The target is a bacterial DUF2283 domain-containing protein, possibly just one domain of it.

Target sequence: MNISYDKQADAMYIRFQEDKVEKTIKIQEGIIIDINSNGNLLGIELLDVSLKMPLESLSHIGFDFPIEKHKTLTSA

Starting nanobody, numbered sequentially along the chain: QVQLQESGGGLVQPGGSLRLSCAASGRTSGASGMGWFRQAPGKGREFVASISIIRGLIDYTDSVKGRFTISRDNAKNTMYLQMNNLKPEDTATYYCARLVYISPGDGKAEVDHWGQGTQVTVSS

Predicted complex (target, then binder):
């Protein structure tokens, strides 16, 4: 999972996986999702991020999910 | 506000090359990407190419694939269109566009600002 922020454009992309984009869906202005041919989520694009949240909120990222540490991912 | 300034148009012989530039200034937020559109005399404005700012996506209309290359210099907020092997059918006014929605999978894009246009003429 990769999170990119472009300060000049004030845009964020949350990439869950790499694959070819089959469909892009606008949920609302400035909130857009990319989907592959199997209907799986590839990423979320956010525009005007500083208008949607305090940018200080980006200084800390927490992951709370029950994934087995032994296999492929390590949760902090 | 947003300002888009195209450059690089001109007269060229068939098979020739041109490089268009579009410099964006003013408000830089709220864009998903940038694109090129063109309008031949007596015809509607048609999509040519798009490039996303952060998603790493590039799209082209079929008639220019393999001949045109879109690129972006993020530091300069400038988009380029390298046009190779130009044909008389490519003759048009080329417009830079600021895109607030890009869907390369289904070829859709939403424009919120247009440039003034630059003329490209391909003639023997």
């Amino acid at each position: 999972m990769n999170i990119s922020y472009d300060k000049q454009a004030d845009a964020m992309y949350i990439r869950f996986q790499e694959d070819k984009v089959e469909k892009t869906i606008k949920i609302q202005e400035g909130i857009i999702i990319d989907i592959n041919s199997n209907g799986n989520l590839l990423g979320i694009e956010l525009l005007d991020v500083s208008l949607k949240m305090p940018l200080e909120s980006l200084s800390h990222i927490g992951f709370d999910f029950p994934i087995e540490k032994h296999k492929t991912l390590t949760s902090a | 506000q947003v300002q888009l300034q195209e450059s690089g148009g001109g007269l060229v012989q068939p098979g020739g090359s041109l490089r268009l530039s579009c410099a964006a200034s003013g408000r830089t937020s709220g864009a998903s990407g940038m694109g090129w559109f063109r309008q031949a005399p007596g015809k509607g404005r048609e999509f040519v190419a798009s490039i996303s700012i952060i998603r790493g996506l590039i799209d082209y209309t079929d008639s220019v694939k393999g001949r045109f290359t879109i690129s972006r210099d993020n530091a300069k907020n400038t988009m380029y269109l390298q046009m190779n092997n130009l044909k008389p059918e490519d003759t048009a006014t080329y417009y830079c566009a600021r895109l607030v929605y890009i869907s390369p999978g289904d070829g859709k894009a939403e424009v919120d600002h247009w440039g003034q246009g630059t003329q490209v003429t391909v003639s023997s």

Every structure and effect here comes from a computer prediction, and none has been confirmed by experiment.

## Candidate 1: Ile53Val and Arg55Gly

We begin in the binder's CDR2. Ile53 rests against the target's Asp6 and Ala9. Arg55 forms salt bridges with the target's Asp34 and Glu45, lies against Tyr13, and hydrogen-bonds to Thr24 and, through its backbone, Arg15.

Together, these edits are predicted to weaken binding greatly, and no reliable complex emerges. Removing the positive side chain from two acids is the likelier cause, though the shorter valine may contribute.

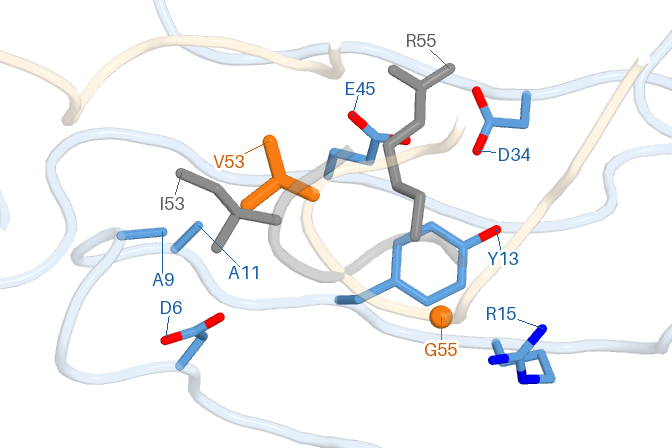
Arg55Gly and Ile53Val near the target's Asp6, Ala9, Tyr13, Asp34 and Glu45, with old side chains gray, new ones orange and target residues blue. These views use one predicted model apiece and draw its polar contacts as dashes; only those that persist from model to model count as bonds in the text.

## Candidate 2: Arg55Lys and Ile102Phe

Here the binder's Arg55, paired with the target's Asp34 and Glu45, becomes another positive residue. In CDR3, Ile102 only grazes the target's Thr24.

This candidate is predicted to strengthen binding, and it becomes the parent sequence, the design that later edits build on. Lys55 keeps both salt bridges and sits closer against Asp34, while giving up the hydrogen bond to Thr24. The binder's Ser103 now bonds to the backbone of Thr24, and Phe102 remains peripheral. Lysine's compact charged tip may fit the acids better, although the edits are not tested separately.

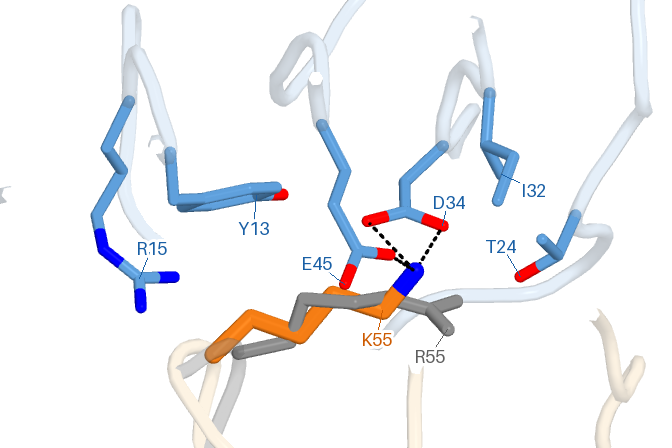
Arg55Lys beside the target's Tyr13, Thr24, Asp34 and Glu45.

## Candidate 3: Thr28Leu and Tyr101Ser

In CDR1, Thr28 touches the target's Gln8 and hydrogen-bonds to its backbone. In CDR3, Tyr101 covers the target's Thr24, Ile25 and Lys26, and bonds to the backbone of Thr24.

The pair is predicted to weaken binding. Both new residues merely brush the target. Leucine has no hydroxyl to offer, and serine cannot cover a strand as a ring does, so either loss could matter.

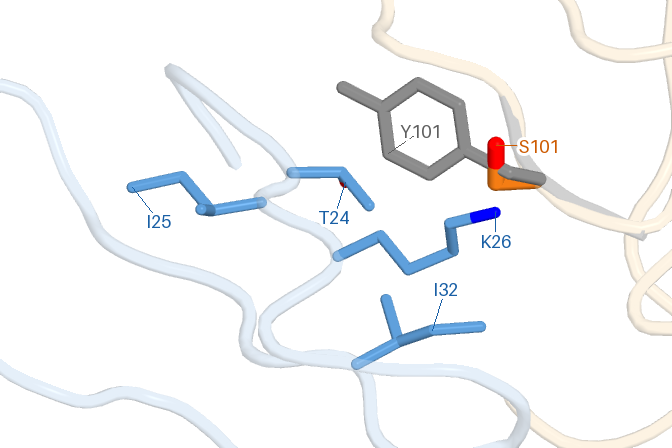
Tyr101Ser beside the target's Thr24, Ile25, Lys26 and Ile32.

## Candidate 4: Thr28Asn and Ser103Ile

Both edits replace a hydroxyl on the binder. Thr28 bonds to the target's backbone at Gln8, and Ser103 does the same at Thr24.

Binding is predicted to weaken sharply. Asn28 still touches Gln8 without the hydrogen bond, Ile103 hardly reaches Thr24, and the binder's Tyr101 loses Thr24 too. Small hydroxyl side chains seem well suited to reaching these backbone groups.

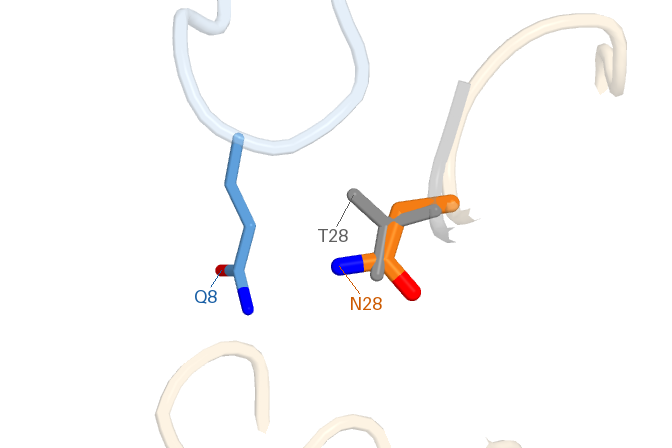
Thr28Asn beside the target's Gln8.

## Candidate 5: Ala31Ile and Val100Trp

Now two hydrophobic binder residues grow. Ala31 in CDR1 skims the target's Leu47, and Val100 in CDR3 skims Ile32 and Leu47.

Predicted binding is essentially unchanged, so the parent sequence stays. The larger side chains make only the same faint contacts, while the binder's Tyr101 loses its hold on the target's Thr24 and Ile25. The extra bulk apparently finds no pocket to fill.

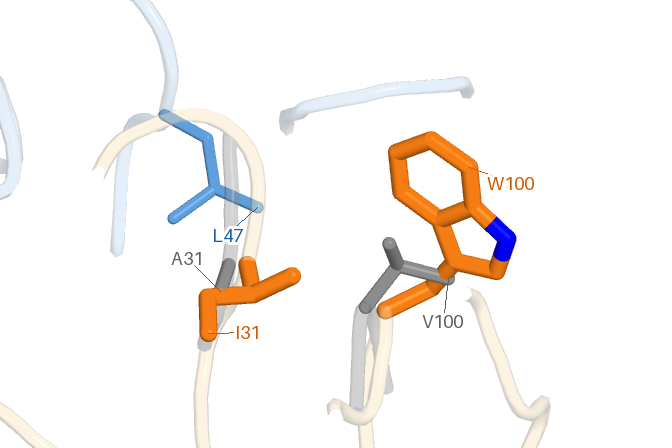
Val100Trp and Ala31Ile near the target's Leu47.

## Candidate 6: Ile53His and Lys55Gln

Back in CDR2, Ile53 now only lightly touches the target's Asp6 and Ala9, while Lys55 pairs with Asp34 and Glu45.

These edits are predicted to weaken binding. His53 settles against Ala9. Gln55 stays on the target's Tyr13 and hydrogen-bonds to Glu45, but the salt bridges and the backbone bond to Arg15 disappear. A neutral amide is probably a poor substitute for a positive charge between two carboxylates.

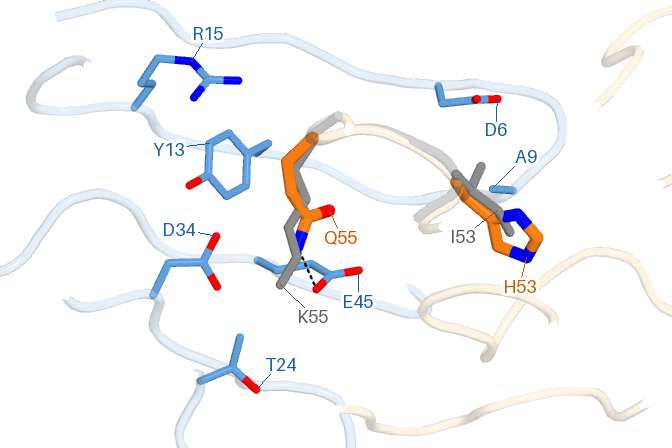
Lys55Gln and Ile53His near the target's Ala9, Tyr13, Asp34 and Glu45.

## Candidate 7: Lys55Tyr and Pro104Trp

Aromatic rings replace the binder's Lys55, which bridges the target's Asp34 and Glu45, and Pro104, a CDR3 residue resting on the target's Val21.

The candidate is predicted to weaken binding severely. Its placement is too uncertain for us to read contacts. Lost charge at position 55 is a plausible cause, as is crowding by either ring.

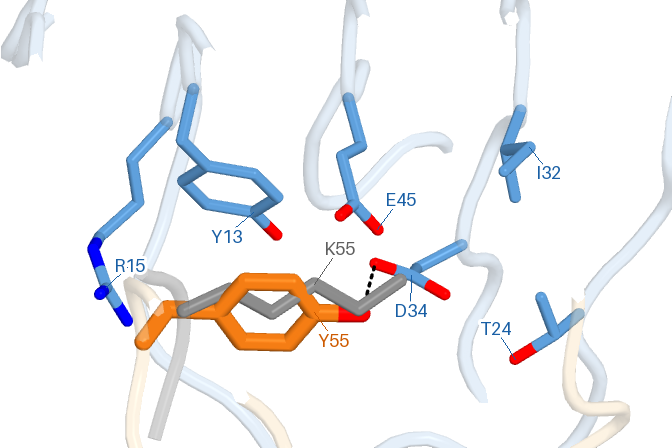
Lys55Tyr beside the target's Tyr13, Asp34 and Glu45.

## Candidate 8: Ser29Asp and Phe102Ile

Ser29 in CDR1 hydrogen-bonds to the target's Asp48. Phe102, in light contact with the target's Thr24, returns to its original isoleucine.

We see a large predicted weakening of binding. Asp29 touches the target's Ala9 but brings a negative charge close to Asp10 and Asp48, and the hydrogen bond is gone. Ile102 is as marginal as phenylalanine, so repulsion looks the better explanation, though the reversal may add to it.

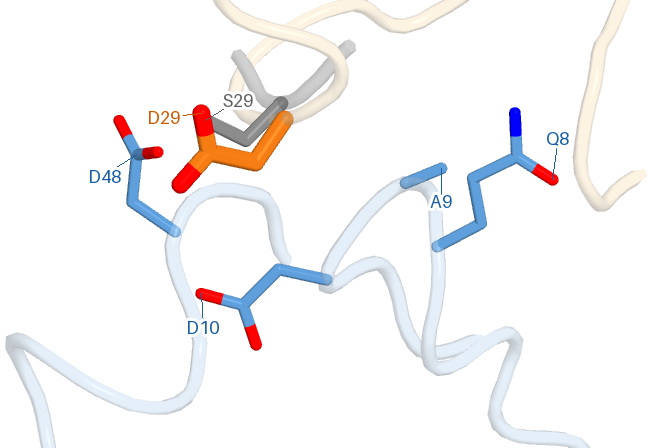
Ser29Asp beside the target's Ala9, Asp10 and Asp48.

## Candidate 9: Ser29Lys and Pro104Ser

What about the opposite charge? Lysine replaces the binder's Ser29, partner of the target's Asp48, and serine replaces Pro104, which lies on the target's Val21.

This too is predicted to weaken binding. Lys29 lies along the target's Ala9 and Asp10 without forming a salt bridge, so nearby acids alone do not ensure a charge pair. Ser104 largely lets go of Val21, and the binder's Ser103 loses Thr24, perhaps because proline was holding the loop in shape.

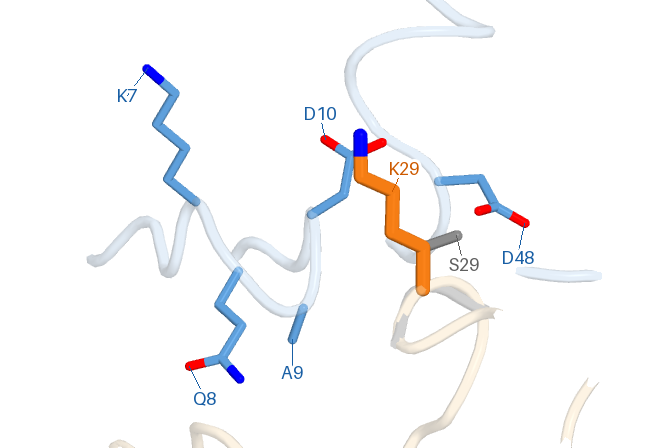
Ser29Lys beside the target's Ala9, Asp10 and Asp48.

## Candidate 10: Ser32Thr and Phe102Tyr

Ser32 in CDR1 hydrogen-bonds to the target's Glu45 and touches Leu47. The binder's Phe102 sits at the fringe, by the target's Thr24.

The prediction shows no real change in binding, and neither edit is kept. Thr32 preserves the bond to Glu45, though not the Leu47 contact, and Tyr102 stays at the fringe. Retaining a small hydroxyl residue at position 32 appears to be enough.

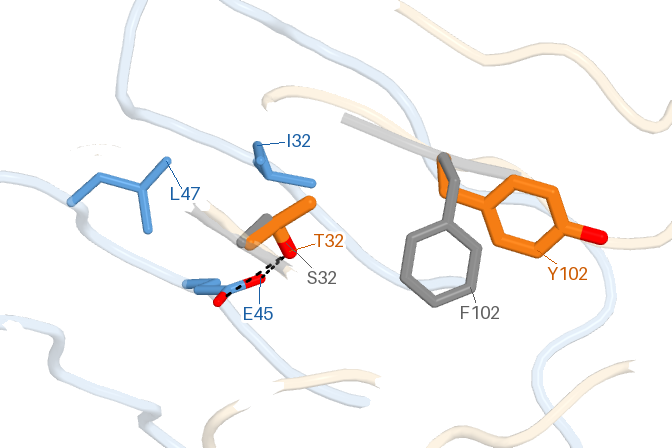
Ser32Thr and Phe102Tyr, with the target's Ile32, Glu45 and Leu47.

## Candidate 11: Gly30Ser and Leu57Ala

Gly30 in CDR1 bonds through its backbone to the target's Asp48. Leu57 in CDR2 leans on the target's Val21.

Together they are predicted to weaken binding substantially. Ser30 actually adds contact with Asp48, but the binder's Thr28 loses Gln8 and Ser29 loses its own bond to Asp48. Ala57 has no lasting contact with the target. A side chain at position 30 may distort CDR1, and shortening leucine gives up a hydrophobic contact.

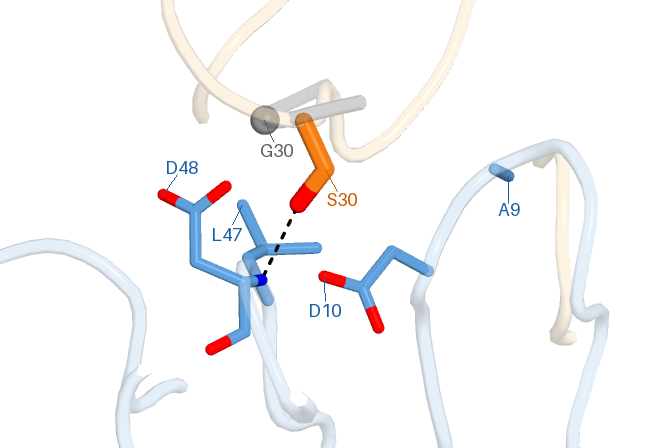
Gly30Ser beside the target's Ala9, Asp10, Leu47 and Asp48.

## Candidate 12: Ala31Ile and Asp106Asn

The binder's Ala31, just brushing the target's Leu47, again becomes isoleucine. Asp106 in CDR3 makes no persistent contact with the target.

The combination is predicted to strengthen binding, and it becomes the parent sequence. Ile31 still only brushes Leu47, and Asn106 stays clear of the target. Elsewhere, the binder's Ile53 regains Ala9 while some other contacts lapse, including the bond from Tyr101 to Thr24. The contacts do not explain the gain. Removing a negative charge might help against this acidic surface, but that is conjecture.

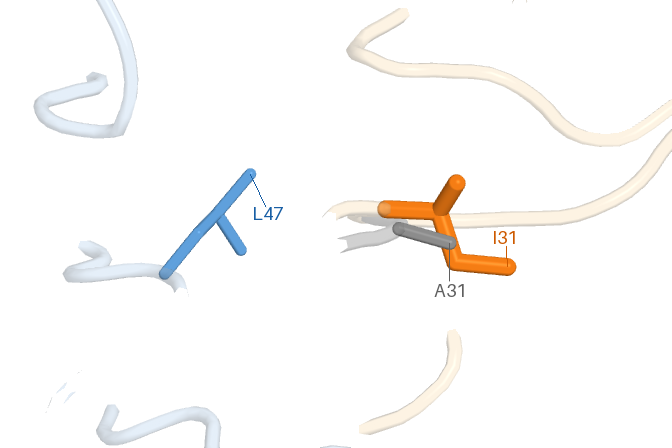
Ala31Ile beside the target's Leu47.

## Candidate 13: Ile31Ala and Lys55Arg

Both edits restore starting residues. The binder's Ile31 is in faint contact with the target's Leu47, and Lys55 sits against Tyr13, Asp34 and Glu45.

Going back is predicted to weaken binding. Arg55 keeps the salt bridges and recovers its bond to the target's Thr24, but loses the snug fit against Asp34. Several other contacts return as well, so more hydrogen bonds need not mean a better prediction. This fits a preference for lysine, with position 31 possibly contributing.

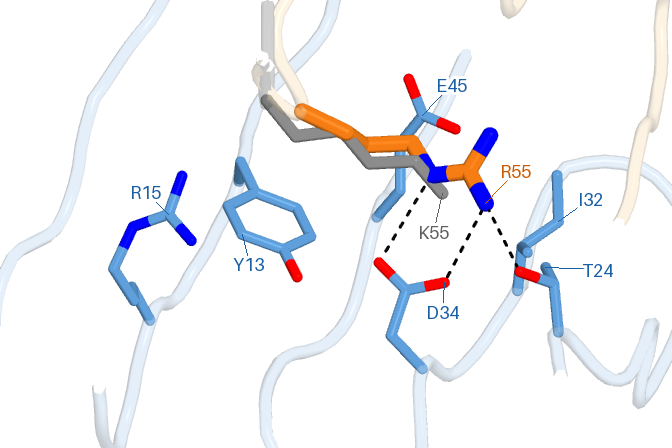
Lys55Arg beside the target's Tyr13, Thr24, Asp34 and Glu45.

## Candidate 14: Tyr101Phe and Pro104Asp

In CDR3, Tyr101 now lies against the target's Lys26 and Ile32, and Pro104 against Val21.

Binding is predicted to weaken markedly. Phe101 keeps the ring's contacts and extends them to the target's Thr24 and Ile25. Asp104, however, scarcely meets Val21, and the binder's Leu57 loses that residue too. Placing a charge by a hydrophobic side chain is the likelier problem, though the missing hydroxyl cannot be excluded.

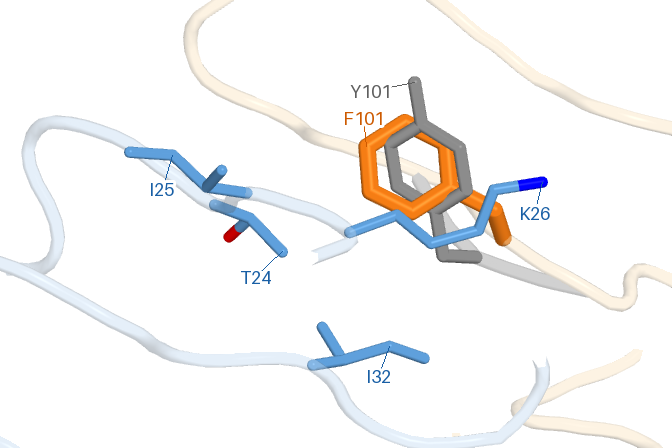
Tyr101Phe beside the target's Thr24, Ile25, Lys26 and Ile32.

## Candidate 15: Ser32Arg and Pro104Ala

The binder's Ser32 hydrogen-bonds to the target's Glu45, one of the acids that Lys55 engages. Pro104 again starts against the target's Val21.

These edits are predicted to weaken binding by a wide margin. Arg32 forms salt bridges with Asp34 and Glu45, but Lys55 loses Asp34 and its backbone bond to the target's Arg15. The two positive side chains seem to compete for one site. Ala104 keeps the Val21 contact, though it may leave the loop more flexible.

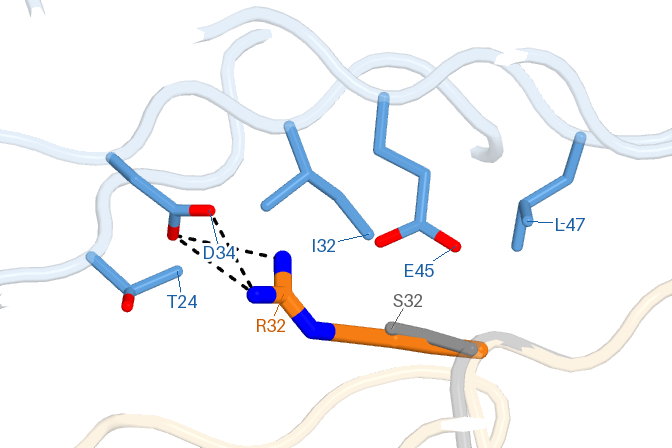
Ser32Arg beside the target's Ile32, Asp34 and Glu45.

## Candidate 16: Arg27Glu and Lys55Arg

In the parent sequence, Arg27 of CDR1 forms a salt bridge with the target's Asp48, while Lys55 holds Asp34 and Glu45.

The changes are predicted to weaken binding. Glu27 makes no sustained contact, as we might expect of an acid facing another acid. Arg55 once more keeps its salt bridges but fits less closely against Asp34. Either edit could account for the decline.

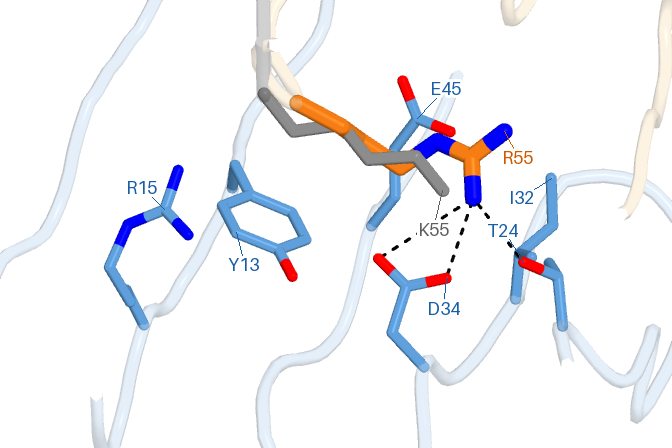
Lys55Arg with the target's Tyr13, Arg15, Asp34 and Glu45.

## Candidate 17: Gly30Asn and Ile54Pro

The binder's Gly30 makes its backbone bond to the target's Asp48. Ile54 in CDR2 nestles among the target's Ser4, Tyr5, Asp6, Met12, Tyr13 and Glu45.

This candidate is predicted to weaken binding drastically, and the model cannot place it with confidence. Proline probably cannot fill the space isoleucine occupies and may bend CDR2, while asparagine could disturb CDR1.

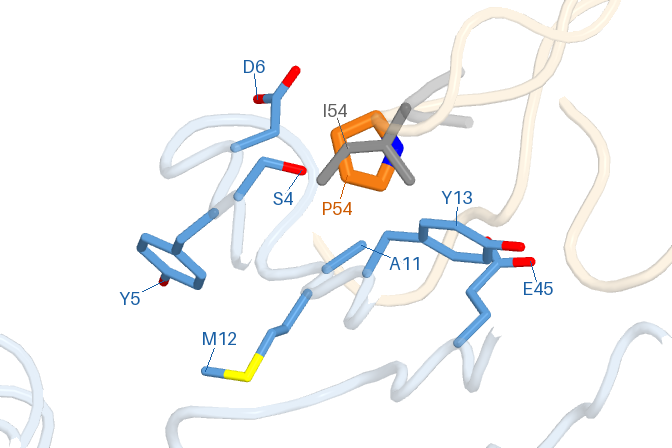
Ile54Pro among the target's Ser4, Tyr5, Asp6, Met12, Tyr13 and Glu45.

## What the target wants

The best design overall is candidate 12, carrying Ala31Ile, Arg55Lys, Ile102Phe and Asp106Asn. It is predicted to bind far more strongly than the starting nanobody, with a confidently modelled interface.

Final sequence: QVQLQESGGGLVQPGGSLRLSCAASGRTSGISGMGWFRQAPGKGREFVASISIIKGLIDYTDSVKGRFTISRDNAKNTMYLQMNNLKPEDTATYYCARLVYFSPGNGKAEVDHWGQGTQVTVSS

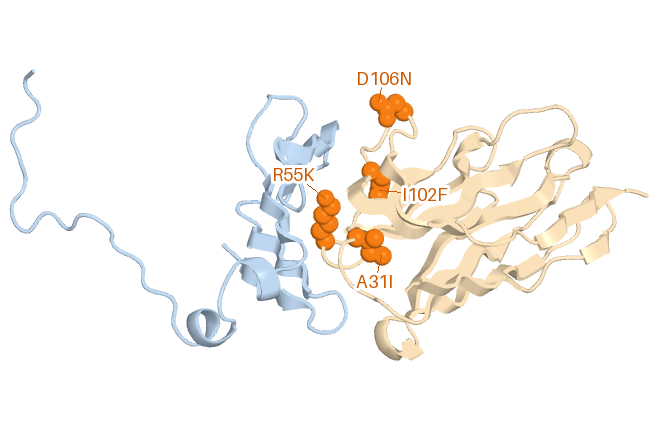
The whole final complex, with the target pale blue, the binder pale orange and the side chains that differ from the start as orange spheres.

Because the edits come in pairs, we have to infer each position's role. In CDR2, the predictions favor a positive side chain at 55, preferably lysine, facing the target's Asp34 and Glu45. Hydrophobic Ile54 fills the neighboring surface around the target's Met12 and Tyr13, and Leu57 covers Val21.

In CDR1, they favor arginine at 27 and glycine at 30 for the target's Asp48, threonine at 28 for the backbone of Gln8, and serine or threonine at 32 for Glu45. In CDR3, they favor an aromatic ring at 101 over the target's Lys26 and Ile32, serine at 103 for the backbone of Thr24, and proline at 104 against Val21.

The predictions argue against uncharged residues at binder position 55, a competing arginine at 32, either charge at 29, and acids near the target's Asp48 or Val21. Above all, they disfavor edits that gain a contact locally while dislodging the residues around them.